Side-chain substitutions in a nanobody modelled against UPF0738 protein GK0828

Target, UPF0738 protein GK0828 from Bacillaceae: MNEKWIVERVEREGGRLWLYVNDAPVPLARVTPKRHMLVDSDALAFAYILETDDRFLYVMIPKPWWPELKAALDAKEPVWLRCGERTLELEQFHDELSYLLENIRGNANYGEALEQAVQDVFFEQ

Starting binder, a nanobody (VHH): QWQLVESGGGLVQAGGSLRLSCTASGFTVSSYIMGWYRQTAGNEREWVAAILRGDLALYADSVKGRFTISRDNAKNTVYLQMNSLKPEDTAVYYCAAIRPGGVPRASNVKYWGQGTPVTVSS

Structure prediction before any mutation:
């Protein structure tokens, strides 16, 4: 994964989860959501895949924001990326996140730190 | 018992093409992120390409536009079509099964193939 846009702030507002990125090297108008997510065990972050004309870009959502992801998942709130005045819906976000969570849950093969963090935030009860 | 078996490597002139194949047994390629890695002597394995659920293909910048990853689920086989080959593409190429949802990093590989050598001469 070559280019990463780190989520710096989140906000649940207007029935949506807003993910904020600053200083995006490519305008949001030039990117397409790819409807896929990955998990980076080393970074303890989920990655949503975007594409421009000639490369892939990754919206990285590190662990500090996962409680807000959990809340949005439970409330079925659409997830939107914002940079300045431009916005983009991250399509299939909840389906992809749910897929990742179920693969990681109870599975130490993803690394103990990731498994524990996912358990603590998404499955604690 | 599971296996990944690569084939299709060899010697090719610069500008030429090769198609690598990787057949799995003991597990289903559609259940994993399938990928190709390559290694030159004295270096770590470098990620080349991966194919995700729904056949979304990801590529390293050095090969995008020249290489194409694909799979045939009925044959339980993954392919790497390598076009416009350059001498710097010379390496041992490894097929890999990556944990579902994991980033295509070598540490997330669950199953490795044996490797197939590719030499691109000038």

The site spans target strands carrying L38, V39, D40, I49 and F56, a loop carrying K34 and H36, and helices carrying D42, E96, Y99, N109 and Y110. The binder meets it with CDR2, CDR3 and part of the framework. Numbering is sequential along each chain and follows no antibody scheme. All structures and outcomes are computational predictions, untested by experiment. Each design alters the current lead, initially the starting binder.

Design 1 makes the substitution L58Y in CDR2, where the leucine rests against target I49 and F56. It is predicted to bind far worse. No reliable pose emerges, so it is only an inference that a larger ring with a polar tip fits this hydrophobic patch poorly.

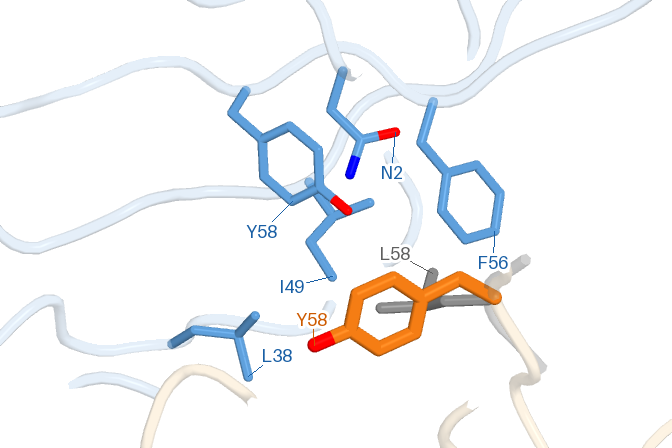
L58Y with the old side chain in gray, the new one in orange, and target N2, L38, I49, F56 and Y58 in blue. Throughout, dashed lines are the polar contacts of just the one model drawn; the discussion ignores those that don't recur across predictions.

In design 2, A57Y replaces a CDR2 alanine that only grazes target F56. This is expected to reduce affinity. The tyrosine makes no firmer contact. Binder L56 gains target F56, but binder L58 loses target I49 and framework K64 loses target F56, suggesting that the bulk disturbs its neighbours.

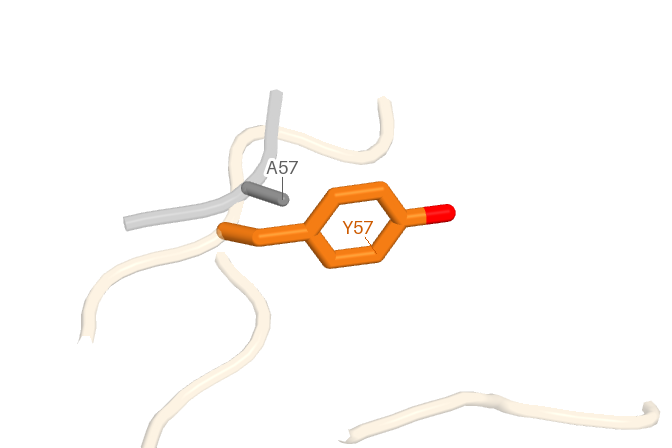
A57Y, with no target residue near enough to draw.

Design 3 tries A57F at the same lightly touching alanine. It too is predicted to be harmful. The contacts shift just as with tyrosine, which implicates the ring more than the hydroxyl.

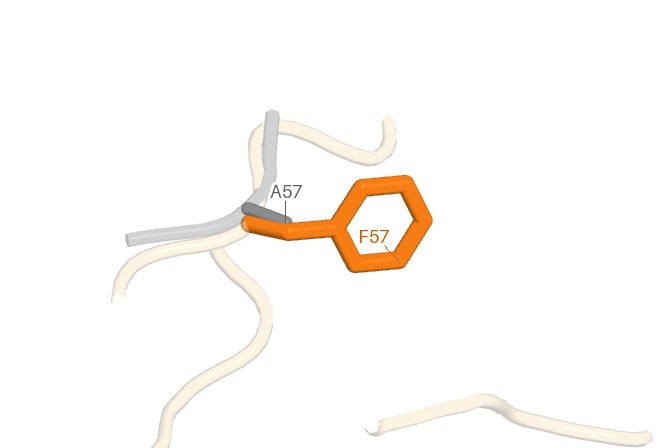
A57F, with no target residue within drawing range.

Design 4 combines L58D with V103G. The leucine covers target I49 and F56, while the CDR3 valine lies against target M1, L38 and D40 and pairs its backbone with that of V39. Predicted binding is much worse. The pose shifts, binder D58 retains only target F56, and G103 makes no lasting contact. A charge on a hydrophobic patch and a looser loop could each contribute.

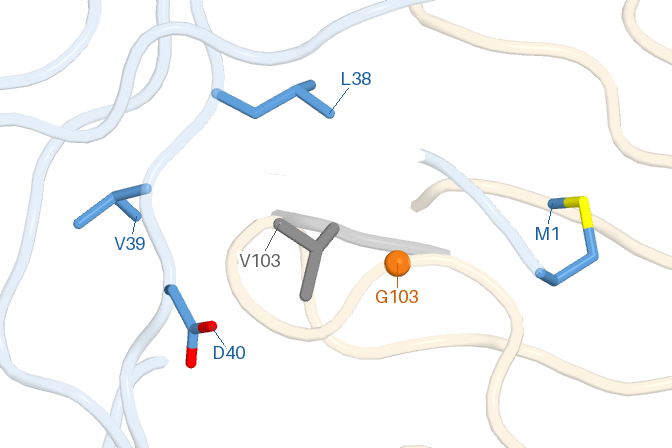
V103G beside target M1, L38, V39 and D40.

Design 5 pairs L58N, again over target I49 and F56, with P100S, at a CDR3 proline whose backbone hydrogen-bonds to target Y110. The pair is expected to reduce affinity sharply. The binder cannot be placed with confidence; lost hydrophobic contact, lost loop rigidity or both may be responsible.

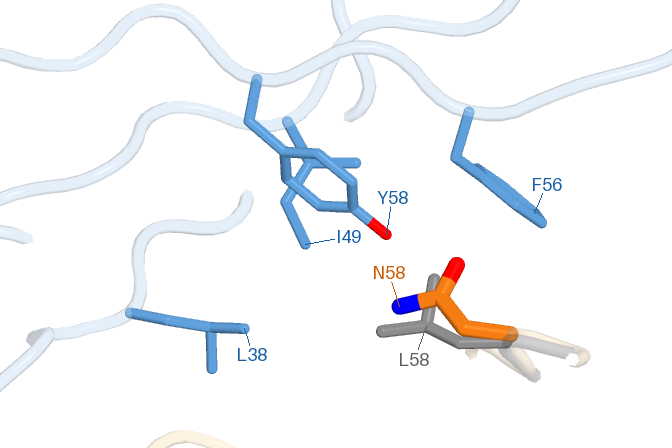
L58N laid onto the lead's pose, with target L38, I49, F56 and Y58.

With L58W, design 6 enlarges the side chain facing target I49 and F56. The substitution is predicted to be very harmful. Tryptophan touches target L38, F56 and Y58 and hydrogen-bonds to the last, but leaves I49. Binder L52, L56 and D61 also lose target L38, K34 and N2, respectively. The position seems to suit a medium-sized aliphatic group, even when a larger one finds new partners.

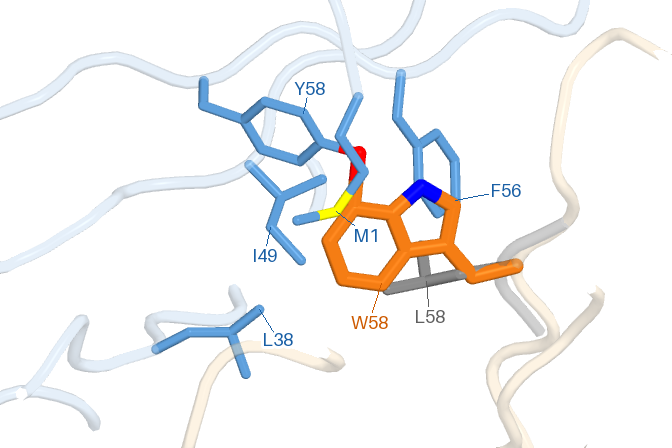
L58W among target M1, L38, I49, F56 and Y58.

Design 7 introduces R99P and V103I in CDR3. The arginine lies along target N109 and Y110, hydrogen-bonding to the N109 backbone, and the valine sits by target M1 and L38 to D40. Predicted affinity is essentially unchanged, and neither substitution is kept. Proline preserves the packing without the hydrogen bond. Isoleucine keeps the backbone pairing and trades target M1 for packing against V39 and Y58. Both may be tolerated, or their effects may cancel.

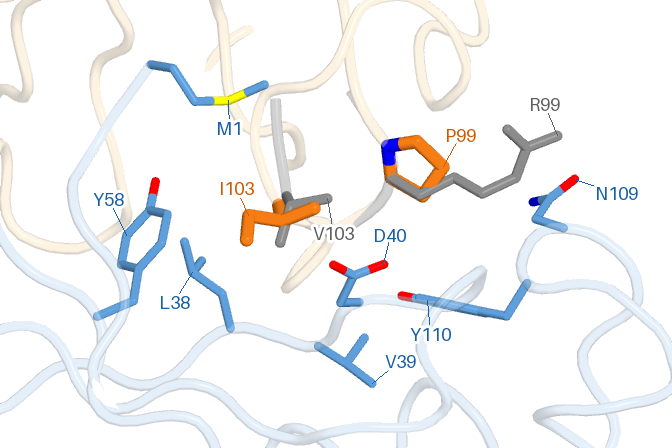
V103I and R99P with target M1, L38, V39, D40, Y58, N109 and Y110.

Design 8 makes L56F, at a CDR2 leucine touching target K34 and H36. It is predicted to bind better and becomes the current lead. The phenylalanine keeps both contacts and extends to target I49 and F56, while binder K64 picks up target R55. The ring probably helps by covering more of the hydrophobic patch that binder L58 already uses.

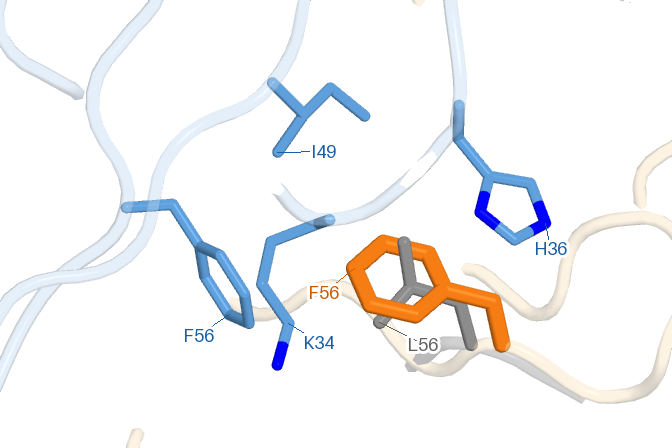
L56F with target K34, H36, I49 and F56.

In design 9, F56N replaces that ring, which spans target K34, H36, I49 and F56. A large reduction in affinity is expected. Asparagine touches target K34 and hydrogen-bonds to H36 but misses the hydrophobic pair, and binder L52 loses target L38. The polar bond apparently cannot make up for the nonpolar surface removed.

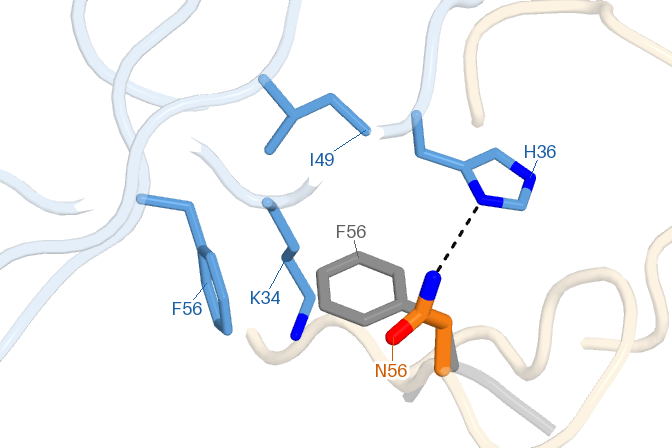
F56N with target K34, H36, I49 and F56.

Design 10 carries R53L. This CDR2 arginine forms a salt bridge with target E96, leans on Y99 and hydrogen-bonds through its backbone to H36. The design is predicted to bind far worse. It has no dependable pose, plausibly because leucine lacks the charge and reach to engage target E96.

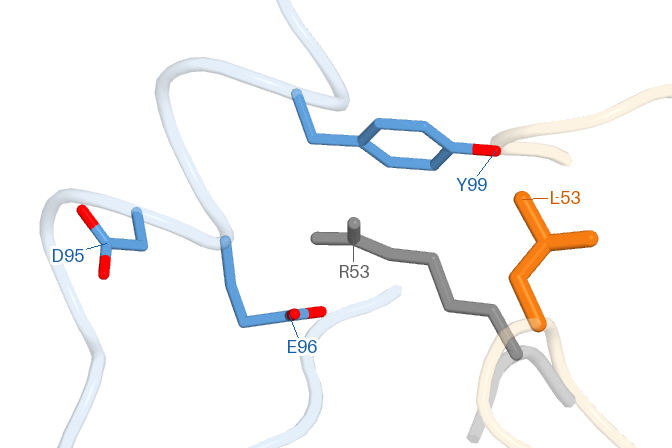
R53L laid onto the lead's pose, with target D95, E96 and Y99.

Design 11 joins R53F, at the partner of target E96 and Y99, with V103W, at the valine against target L38 and D40. Together they are predicted to be very harmful. No clear pose results. Losing the salt bridge may suffice, although the tryptophan's share is unknown.

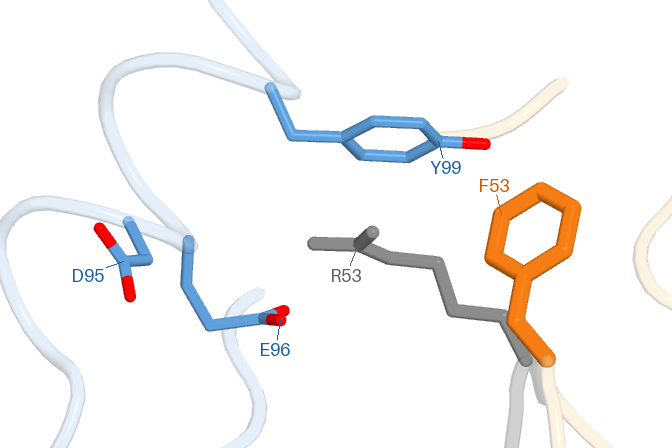
R53F laid onto the lead's pose, near target D95, E96 and Y99.

Design 12 reverses the charge opposite target E96 with R53D. This is expected to reduce affinity greatly. The binder's placement becomes uncertain, consistent with repulsion replacing a salt bridge.

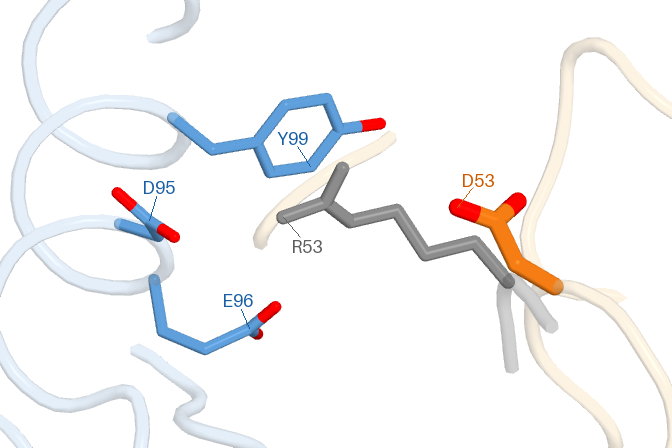
R53D laid onto the lead's pose, near target D95, E96 and Y99.

Design 13 has L52D and P100R. The CDR2 leucine contacts target H36 and L38, and the proline's backbone bonds to target Y110. Much worse binding is predicted, with no trustworthy pose. Either a charge against target L38 or a less constrained CDR3 could account for it.

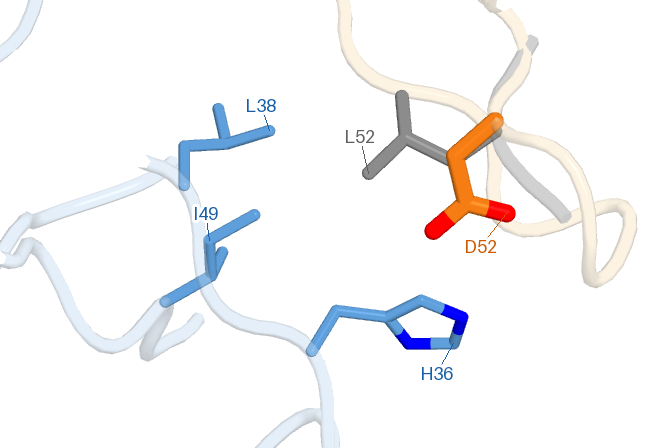
L52D laid onto the lead's pose, with target H36, L38 and I49.

Design 14 combines G54Y, at a CDR2 glycine without steady target contact, and R105K, at a CDR3 arginine salt-bridged to target D40 and D42. The pair is expected to enhance affinity, and both join L56F in the current lead. Lysine keeps the salt bridges, and tyrosine brushes target H36 and E96. Binder V103 also regains target M1, a contact lost in design 8. These small changes do not reveal which substitution is responsible.

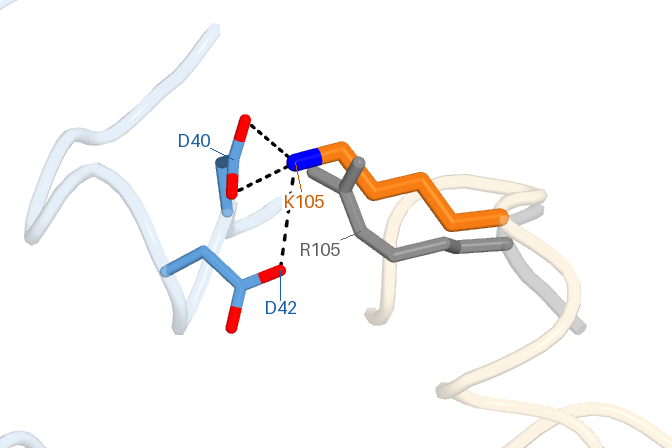
R105K with target D40 and D42.

Design 15 applies R53D to this lead, whose arginine still engages target H36, E96 and Y99. Again the substitution is predicted to be very harmful, leaving no reliable pose. The neighbouring binder Y54 apparently cannot compensate for the reversed charge.

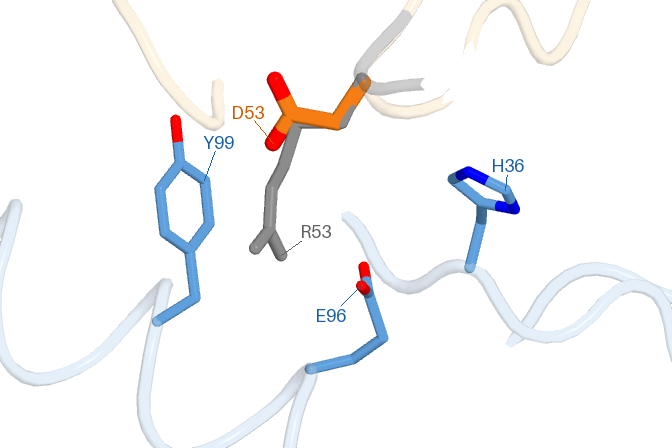
R53D laid onto the lead's pose, with target H36, E96 and Y99.

Design 16 makes R99P alone, at the arginine lying along target N109 and Y110. It is predicted to be harmless but no improvement, and is not kept. Proline touches both residues without hydrogen-bonding to the N109 backbone. New contacts may offset that loss: binder K110 bonds to target N109, and binder P100 meets target Y99 and N103.

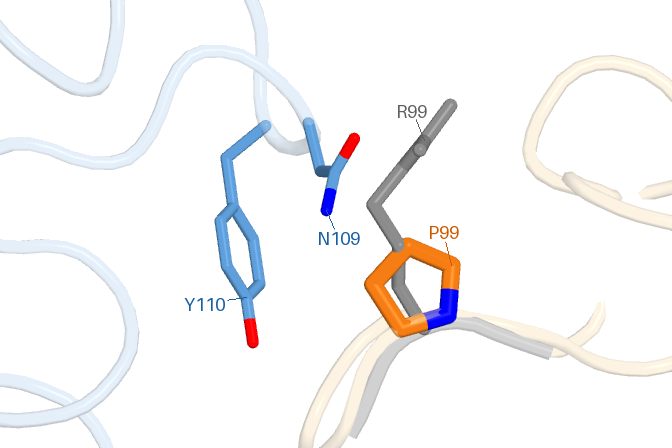
R99P with target N109 and Y110.

In design 17, L52P replaces the leucine on target H36 and L38, and V103W the valine on target M1, L38 and D40. Affinity is expected to fall steeply. Tryptophan keeps the backbone pairing and reaches further, to target K4, A47, Y58 and M60. Proline, however, loses target L38, and binder R53 loses its backbone bond to target H36. Proline may distort CDR2, though the tryptophan could also be harmful.

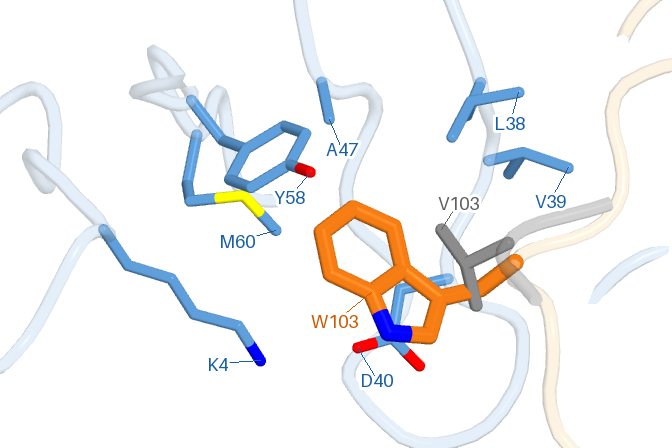
V103W among target K4, L38, V39, D40, A47, Y58 and M60.

Design 18 makes G102S, at a CDR3 glycine that skims target L38 and V39. The substitution is predicted to be helpful and is kept. Serine adds only a faint contact with target Y110, while binder L58 and Y59 lose target Y58 and F56, respectively. The contacts do not explain the gain; a less flexible loop is one possibility.

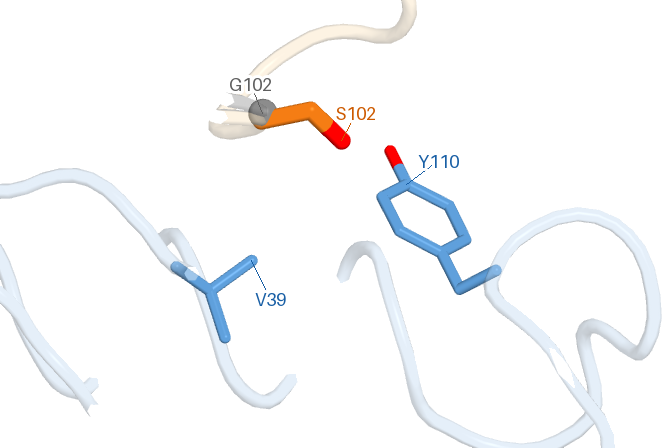
G102S with target V39 and Y110.

Design 18, carrying G54Y, L56F, G102S and R105K, is the best overall and is predicted to bind far better than the starting binder, with a confidently modelled interface.

Its sequence: QWQLVESGGGLVQAGGSLRLSCTASGFTVSSYIMGWYRQTAGNEREWVAAILRYDFALYADSVKGRFTISRDNAKNTVYLQMNSLKPEDTAVYYCAAIRPGSVPKASNVKYWGQGTPVTVSS

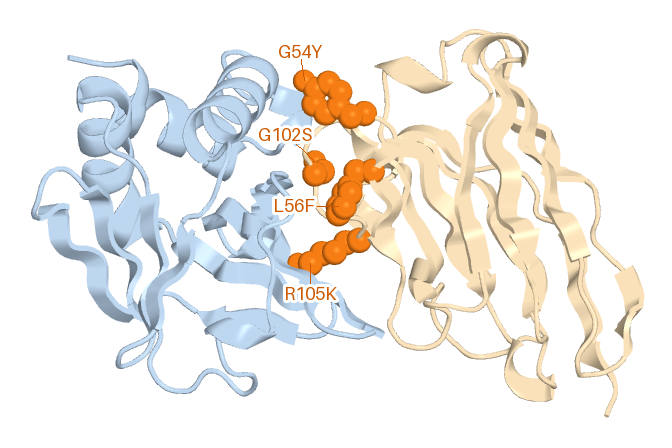
The final complex, with the target in pale blue, the binder in pale orange and the substituted side chains as orange spheres.

Against this target, the predictions favor a hydrophobic CDR2 face: binder L52 on target H36 and L38, binder F56 across target K34, H36, I49 and F56, and binder L58 on target I49 and F56. They also favor arginine at binder position 53, opposite target E96 and Y99. In the best design, binder K105 and K64 supply further positive charge, the first for target D40 and D42 and the second for target E51. CDR3 contributes backbone hydrogen bonds, from G101 and V103 to target V39 and from P100 to target Y110. Serine is preferred to glycine at binder position 102, position 99 accepts arginine or proline, and tyrosine at 54 is supported only alongside K105.

The predictions disfavor replacing binder R53, aromatic rings at 57 or 58, and asparagine at 56. Small polar residues at 58, aspartate or proline at 52, serine or arginine at 100, and glycine or tryptophan at 103 also fare poorly, but appear only in paired substitutions. Added bulk is favored where it extends existing hydrophobic packing, and disfavored where it unsettles the neighbouring CDR2 contacts.